Scientist: The site on our target, a bacterial plasmid stabilization protein, features a helical arginine that all three CDR loops of our nanobody reach.

The target sequence is: MKVRLEMTRPALKDLARLDRITRERVVAALERLTQHPETVDLKKLEGTTDIWRYRVGDWRVILRFDREKGILYVLHVKHRREAYRG

The starting nanobody is: EVQLVESGGGLVQPGGSLRLSCAASGFTSDIYIMAWFRQAPGKEREFVAESLDDNYKNYGASVVGRFTMSRDDSKNTVYLQMNSLRAEDTAVYYCAAYLLRGSGIASYYWGQGTLVTVSS

Here is the predicted structure of the unmutated complex.
């Protein structure tokens, strides 16, 4: 299955503020998600209809899936500790 | 179209200093991380420094403490101040801009490079 991925501006800001090694790791993980979604640690968040979490090491990528357009919107990139606090 | 033009390269003695400049044009309102890379003959391109803004800067392990990156956003220019230069700093230095796009693959834009030679 192919999925289109769209970065929201908040997610772009999150990504831009990561250290370079982490940023490149997350970018590579996002590319893997678009090419091989069956291989990634992607889970739907309980209590939502369309919010998903993609685990990349200690980082969490929060996504919204638009089923009609076939687009995954990247909403945030957070450290696992920040995700619990926020 | 993003264009990056480096200047300030040249011949310098070990222990000396040199400041590189990179004039940028063609930027949109997107997010760009400015960076310096270098490539010595026969080696792979090596990360040197990057800056998103005054509060976020990163340096490669081989240059931390010796090189300082700064920006003049009013002129769309970035600088690399290189102090305590060593022979192993000899390389072509490239200015780069890392564009974070909403709908595409993030990619680097590259300048043509400026040669720095550290030699007695």
């Amino acid at each position: 299955m192919k999925v289109r991925l769209e970065m929201t501006r908040p997610a772009l800001k999150d990504l831009a503020r990561l250290d370079r090694i982490t940023r490149e790791r997350v970018v590579a993980a996002l590319e893997r998600l678009t090419q091989h979604p069956e291989t990634v640690d992607l889970k739907k968040l309980e209590g939502t209809t369309d919010i998903w979490r993609y685990r990349v090491g200690d980082w969490r990528v929060i996504l919204r899936f638009d089923r009609e357009k076939g687009i995954l919107y990247v909403l945030h990139v957070k450290h696992r500790r920040e995700a619990y606090r926020g | 179209e993003v264009q990056l033009v480096e200047s300030g390269g040249g011949l310098v003695q070990p222990g000396g200093s040199l400041r590189l400049s990179c004039a940028a044009s063609g930027f949109t309102s997107d997010i760009y991380i400015m960076a310096w890379f270098r490539q010595a003959p026969g080696k792979e391109r090596e990360f040197v420094a990057e800056s998103l803004d005054d509060n976020y800067k990163n340096y490669g392990a081989s240059v931390v403490g010796r090189f300082t990156m700064s920006r003049d956003d009013s002129k769309n220019t970035v600088y690399l101040q290189m102090n305590s230069l060593r022979a192993e700093d000899t390389a072509v230095y490239y200015c780069a801009a890392y564009l974070l796009r909403g709908s595409g693959i993030a990619s680097y834009y590259w300048g043509q490079g400026t040669l720095v030679t550290v030699s007695s």

Colleague: That is target Arg23, counting sequentially along each chain rather than by an antibody scheme. It forms a salt bridge with binder Glu50 and lies against binder Ile33 and Tyr98. Every structure and outcome here is a computed view of the interface, not a laboratory measurement.

Scientist: Each candidate edits the parent sequence, our best nanobody so far. Say I claim that threonine in place of Asp30, arginine in place of Tyr56 and methionine in place of Tyr98 improve binding. Do you agree?

Colleague: I disagree; predicted binding is worse. In the parent sequence, Asp30 in CDR1 grazes target Arg9, Tyr56 in CDR2 rests on target Arg17, and Tyr98 in CDR3 meets target Arg23. The candidate has no reliable pose, and no single edit can be blamed.

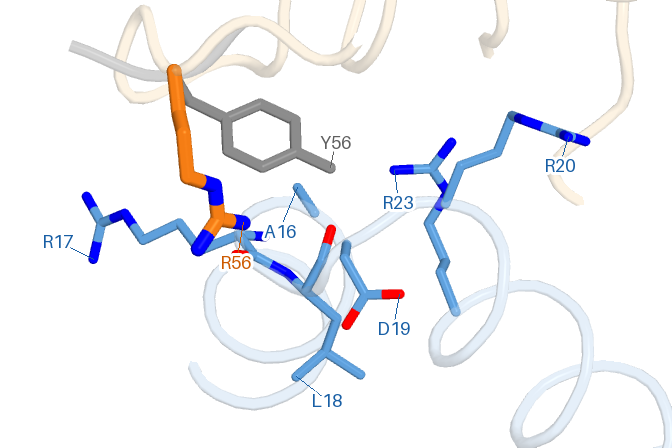
Arginine (orange) in place of Tyr56 (gray) is overlaid on the parent pose, with target residues including Arg17 and Arg20 in blue. Dashes in these pictures mark polar contacts in a single prediction; the discussion ignores those that don't recur across predictions.

Scientist: How does arginine in place of Tyr108, in CDR3, affect the bound state?

Colleague: It is predicted to destabilise it. The tyrosine only brushes target Arg20, Arg23 and Glu24, and the candidate's placement is uncertain. Repulsion from those arginines may outweigh any attraction to the glutamate.

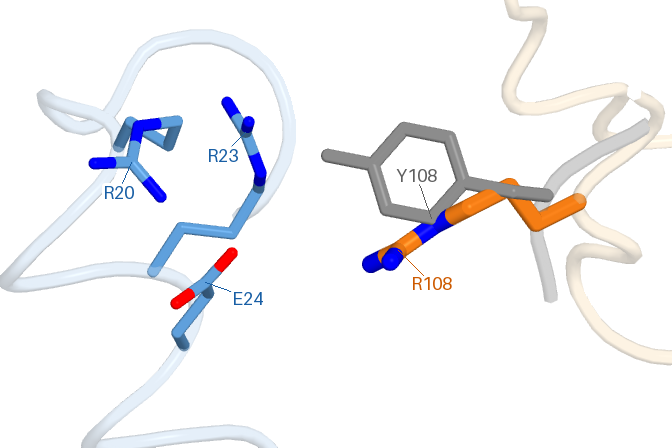
Arginine in place of Tyr108 is overlaid on the parent pose beside target Arg20, Arg23 and Glu24.

Scientist: If built, would a candidate with tyrosine in place of Leu52, in CDR2, beat the parent sequence?

Colleague: Most likely, by a large predicted margin, and it becomes the parent sequence. Both side chains lie against target Ala16 and Arg17, but an aromatic ring may offer the arginine a broader surface. Binder Leu100 also gains contact with target Leu15 and Arg23, suggesting a snugger fit overall.

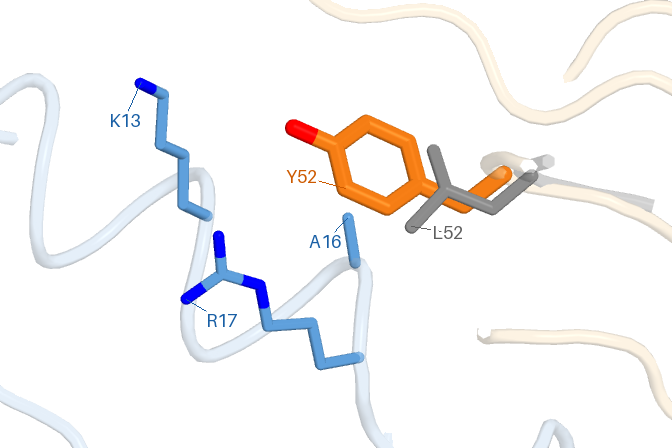
Tyrosine in place of Leu52 is shown with target Lys13, Ala16 and Arg17.

Scientist: Does isoleucine in place of Asn58, in CDR2, outperform this parent sequence?

Colleague: No, it is predicted to bind far worse. Asparagine sits against target Asp19, whereas isoleucine only skims target Leu18 and Asp19, so this spot may want a polar group. Binder Ser29 also loses its backbone hydrogen bond to target Arg9, and binder Ile31 and Glu50 lose their packing against target Lys13 and Arg20, respectively.

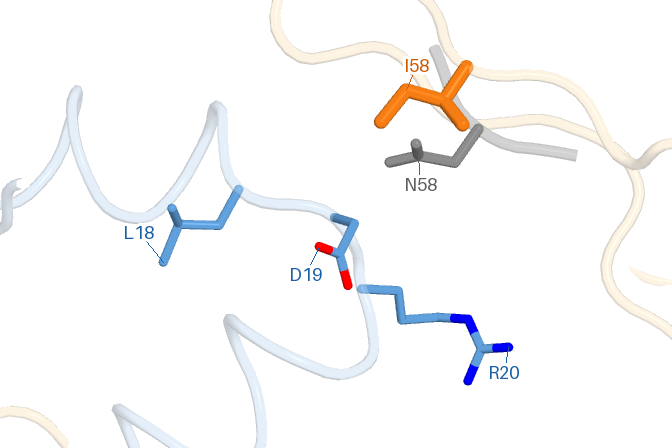
Isoleucine in place of Asn58 is shown with target Leu18, Asp19 and Arg20.

Scientist: Suppose I say lysine in place of Arg101, in CDR3, makes a better binder. Agree or disagree?

Colleague: Disagree; modelled binding is weaker. Either residue makes only glancing contact with target Met7 and Leu12, which explains little. Binder Leu100 loses contact with target Leu15 and Arg23, so the effect may travel through the loop.

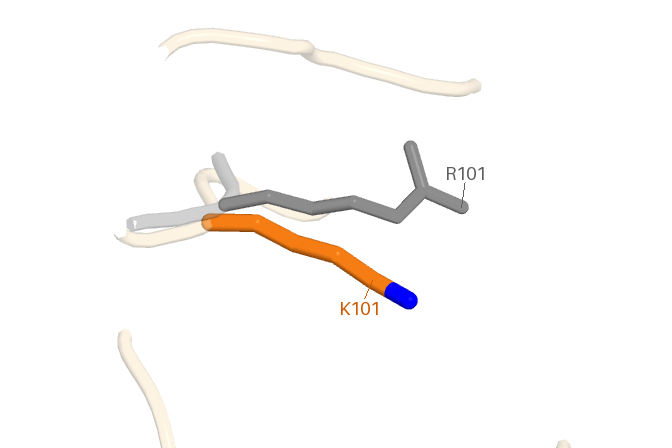
Lysine in place of Arg101 is shown with no target residue near enough to draw.

Scientist: What happens to the bound state with lysine in place of Tyr98, serine in place of Gly102 and valine in place of Ala106, all in CDR3?

Colleague: It is greatly destabilised in the prediction, with no trustworthy pose. In the parent sequence, Tyr98 meets target Arg23, Gly102 hydrogen-bonds backbone to backbone with target Met7, and Ala106 touches target Val27. Lysine beside arginine could be repulsive, but these edits cannot be separated.

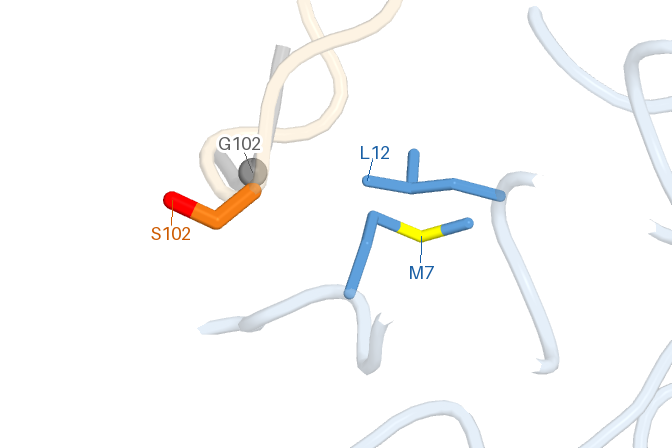
Serine in place of Gly102 is shown with target Met7 and Leu12.

Scientist: Would arginine in place of Tyr56, leucine in place of Tyr98 and isoleucine in place of Leu100 together beat the parent sequence?

Colleague: Probably not; predicted binding falls far short. The rings against target Arg17 and Arg23 disappear, and the CDR3 side chain touching target Leu15, Ala16 and Arg23 changes its branching. Any of these could matter, and there is no dependable pose to consult.

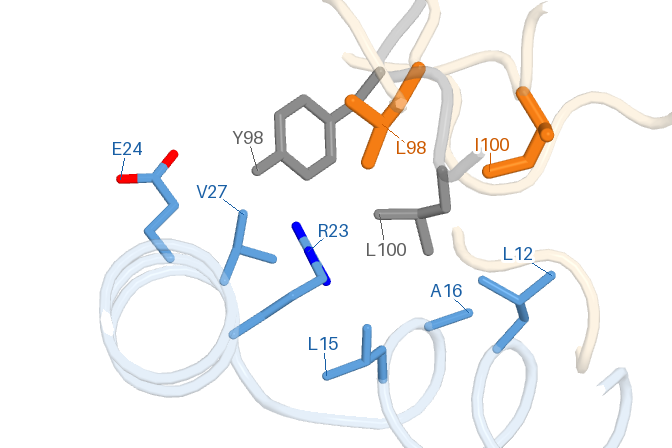
Isoleucine in place of Leu100 and leucine in place of Tyr98 are overlaid on the parent pose near target Leu15, Ala16 and Arg23.

Scientist: Does phenylalanine in place of Leu100 outperform the parent sequence?

Colleague: No, it is expected to underperform. The ring keeps target Leu15 and reaches Leu12, but gives up Ala16 and Arg23. Target Arg9 gains a salt bridge with binder Asp30 while losing the hydrogen bond from binder Ser29. Leucine's shape seems to suit this patch better.

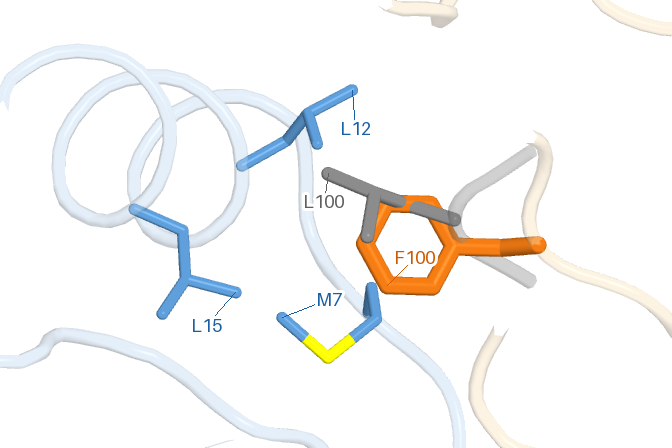
Phenylalanine in place of Leu100 is shown with target Met7, Leu12 and Leu15, the old binder overlaid on the new pose.

Scientist: Take the claim that glutamate in place of Ile31, arginine in place of Asn58 and asparagine in place of Tyr98 improve binding. Do you agree?

Colleague: No, computed binding is far worse, and the pose is unresolved. Ile31 in CDR1 normally nestles against target Arg9, Leu12 and Lys13, while Asn58 meets target Asp19 and Tyr98 meets target Arg23. Lost nonpolar packing may outweigh any new charge pairing, though no edit is isolated.

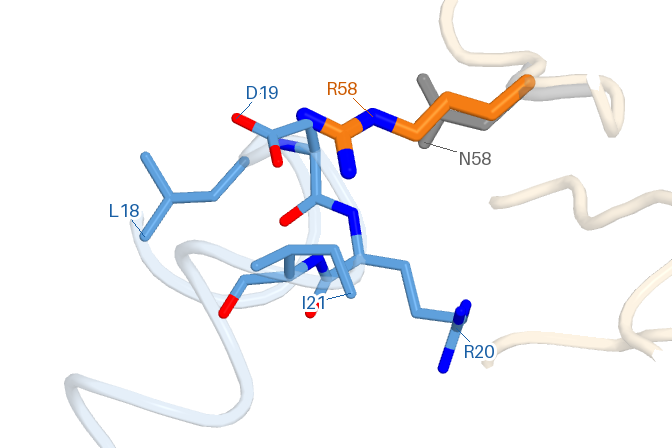
Arginine in place of Asn58 is overlaid on the parent pose near target Leu18, Asp19, Arg20 and Ile21.

Scientist: How would you describe the effect of tyrosine in place of Glu50, in CDR2?

Colleague: The modelled complex is strongly destabilised. Glutamate lies against target Arg20 and forms the salt bridge with target Arg23, while the candidate cannot be placed with confidence. A bulky, neutral ring probably sacrifices that charge pairing and may crowd the site.

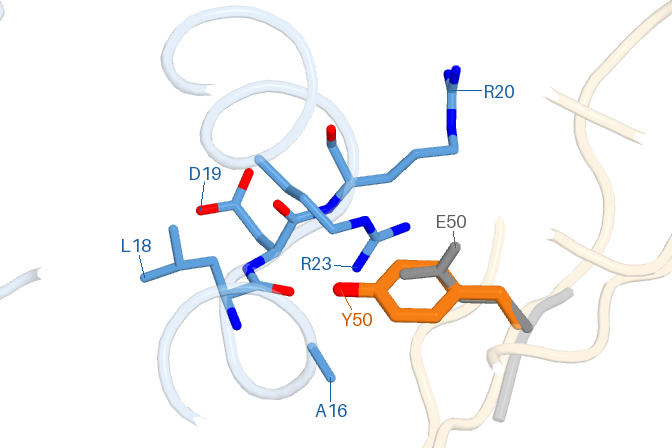
Tyrosine in place of Glu50 is overlaid on the parent pose near target Arg20 and Arg23.

Scientist: Would a nanobody built with glutamate in place of Tyr56 beat the parent sequence?

Colleague: Probably not; it is predicted to fall well short. Packing against target Arg17 gives way to marginal contact with target Lys13 and Arg17. Binder Ser29, Ile31 and Glu50 also lose their respective contacts with target Arg9, Lys13 and Arg20. Opposite charge alone apparently cannot replace a close fit.

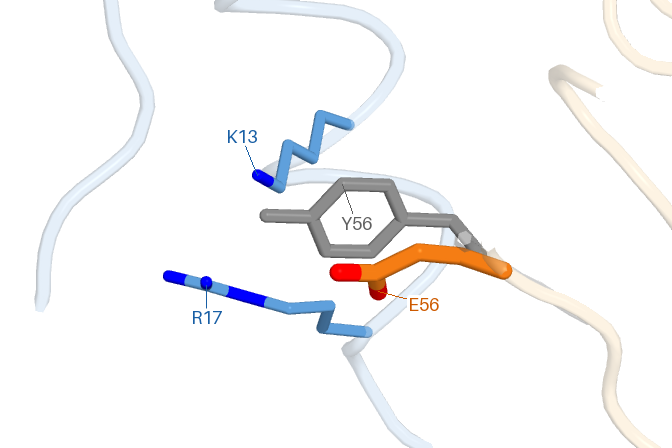
Glutamate in place of Tyr56 is shown with target Lys13 and Arg17, the old binder overlaid on the new pose.

Scientist: Does alanine in place of Ile31 outperform the parent sequence?

Colleague: No, predicted binding is far weaker, with no settled pose. A methyl group probably cannot fill the space isoleucine occupies against target Leu12, Arg9 and Lys13, whose long side chains all offer nonpolar surface.

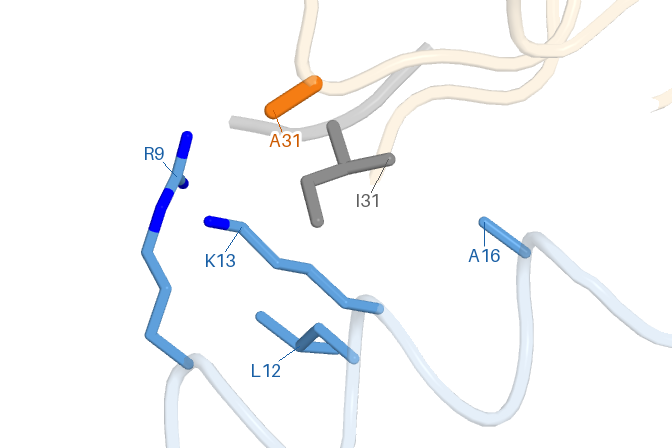
Alanine in place of Ile31 is overlaid on the parent pose near target Arg9, Leu12 and Lys13.

Scientist: Suppose I claim arginine in place of Gly102 makes a better binder. Agree or disagree?

Colleague: Agree; it is predicted to bind better, and it joins Tyr52 in the parent sequence. The backbone hydrogen bond with target Met7 survives, and the new side chain forms a salt bridge with Glu6 on the same target strand, a plausible source of the gain.

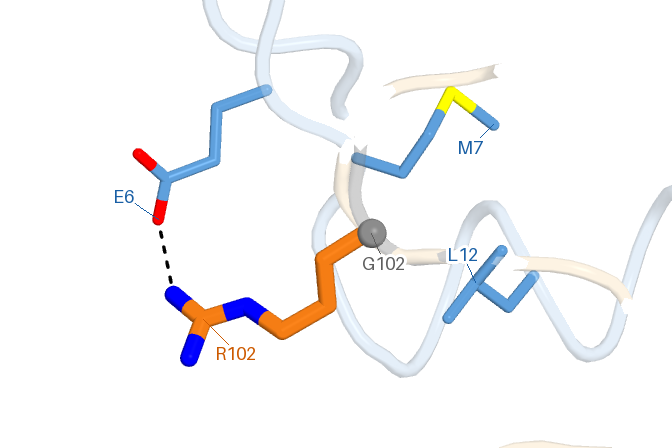
Arginine in place of Gly102 is shown with target Glu6, Met7 and Leu12.

Scientist: How do asparagine in place of Tyr56, tyrosine in place of Asn58 and proline in place of Ser107 affect the bound state?

Colleague: They are predicted to destabilise it greatly. Asn56 still meets target Arg17. Tyr58 hydrogen-bonds to that arginine's backbone and presses against target Leu18 and Asp19, which Asn58 only grazes in the current parent sequence. But binder Ala106 leaves target Val27, and binder Tyr108 loses a hydrogen bond to target Glu24. Neither residue at 107 steadily touches the target, so proline may be distorting CDR3.

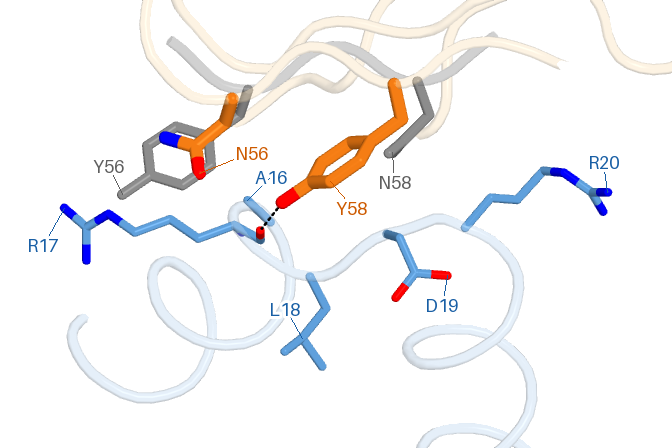
Tyrosine in place of Asn58 and asparagine in place of Tyr56 are shown with target Arg17, Leu18 and Asp19.

Scientist: Would glutamine in place of Ile33, leucine in place of Tyr56 and glutamate in place of Arg102 beat the parent sequence?

Colleague: Probably not; expected binding is far poorer, and no clear pose emerges. The edits put a polar group where Ile33, in CDR1, covers target Ala16 and Arg23, remove the ring on target Arg17, and reverse the charge facing target Glu6. Their separate costs are unknown.

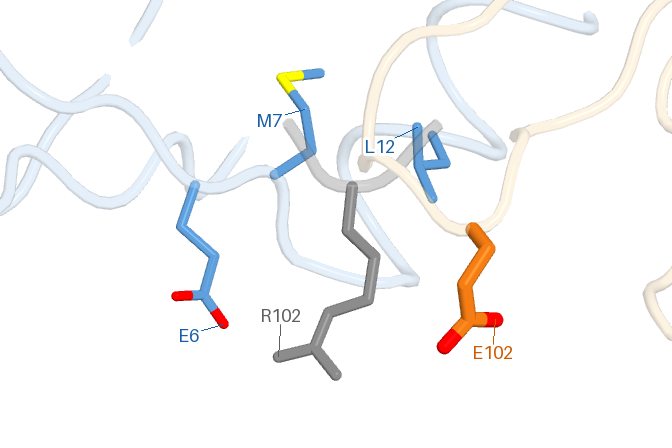
Glutamate in place of Arg102 is overlaid on the parent pose near target Glu6, Met7 and Leu12.

Scientist: Do tyrosine in place of Glu50, phenylalanine in place of Tyr56 and aspartate in place of Asn58 outperform the parent sequence?

Colleague: No, they underperform badly in the prediction, leaving the pose in doubt. The acid paired with target Arg23 goes, the ring on target Arg17 loses its hydroxyl, and a negative charge arrives near target Asp19. Tyr50 is damaging alone, so it may suffice to explain this.

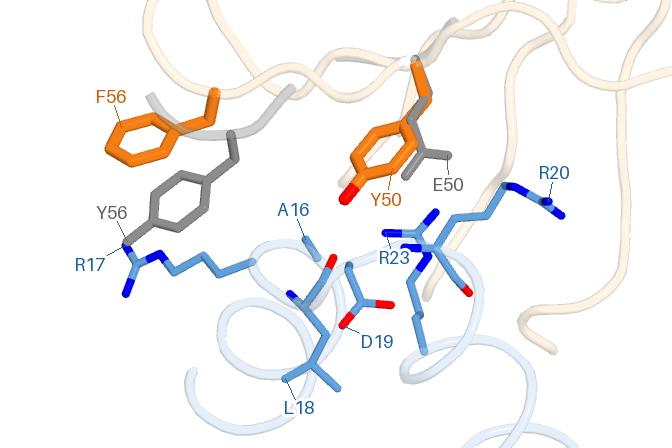
Tyrosine in place of Glu50 and phenylalanine in place of Tyr56 are overlaid on the parent pose near target Arg17, Arg20 and Arg23.

Scientist: Say I claim that aspartate in place of Glu50, asparagine in place of Tyr56 and tyrosine in place of Asn58 improve binding. Do you agree?

Colleague: I agree; predicted binding is better, and all three are kept. Asp50 no longer lies against target Arg20 but retains the salt bridge with target Arg23. Asn56 stays on target Arg17, and Tyr58 again bonds to that backbone and covers target Leu18 and Asp19. Binder Tyr108 gains packing against target Glu24. The earlier candidate with Asn56 and Tyr58 differs at both 50 and 107, so the reversal could reflect the aspartate, the absence of proline, or both.

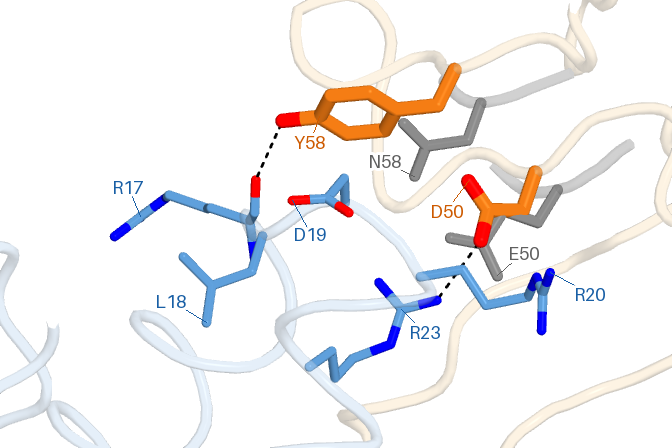
Tyrosine in place of Asn58 and aspartate in place of Glu50 are shown with target Arg17, Asp19 and Arg23.

Scientist: Which design is best overall?

Colleague: That one, carrying Asp50, Tyr52, Asn56, Tyr58 and Arg102. It is predicted to bind far better than the starting nanobody.

Its sequence is: EVQLVESGGGLVQPGGSLRLSCAASGFTSDIYIMAWFRQAPGKEREFVADSYDDNNKYYGASVVGRFTMSRDDSKNTVYLQMNSLRAEDTAVYYCAAYLLRRSGIASYYWGQGTLVTVSS

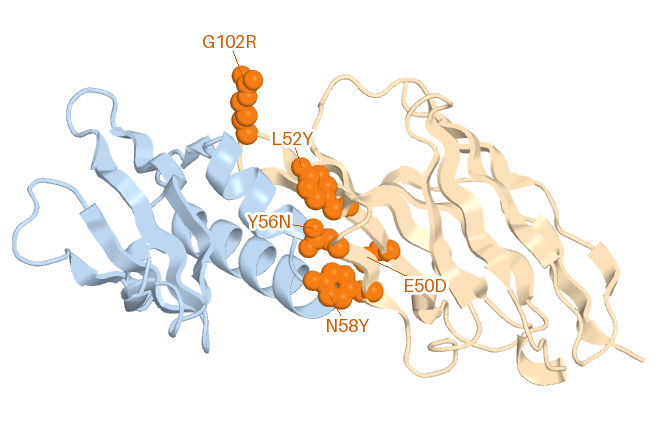
The final complex shows the target in pale blue and the binder in pale orange, with side chains that differ from the start as orange spheres.

Scientist: So what does this target want from a binder?

Colleague: The predictions favor an acid at binder position 50 for target Arg23, with Ile33 and Tyr98 alongside, although those two are never edited alone. They favor substantial aliphatic side chains, Ile31 and Leu100, along the target helix bearing Leu12, Leu15 and Ala16, and tyrosine at 52 over target Ala16 and Arg17. Binder Asn56 and Tyr58 suit the target's Arg17 to Asp19 stretch when accompanied by Asp50 and Ser107. Arginine is favored at 102, where the backbone pairs with target Met7, though its salt bridge to target Glu6 is not evident in the final complex.

They disfavor shrinking Ile31 to alanine, aromatic rings at 50 or 100, glutamate at 56, isoleucine at 58, lysine at 101, arginine at 108 and possibly proline at 107. On this arginine-rich surface, complementary charge appears to help only where the side chain also fits.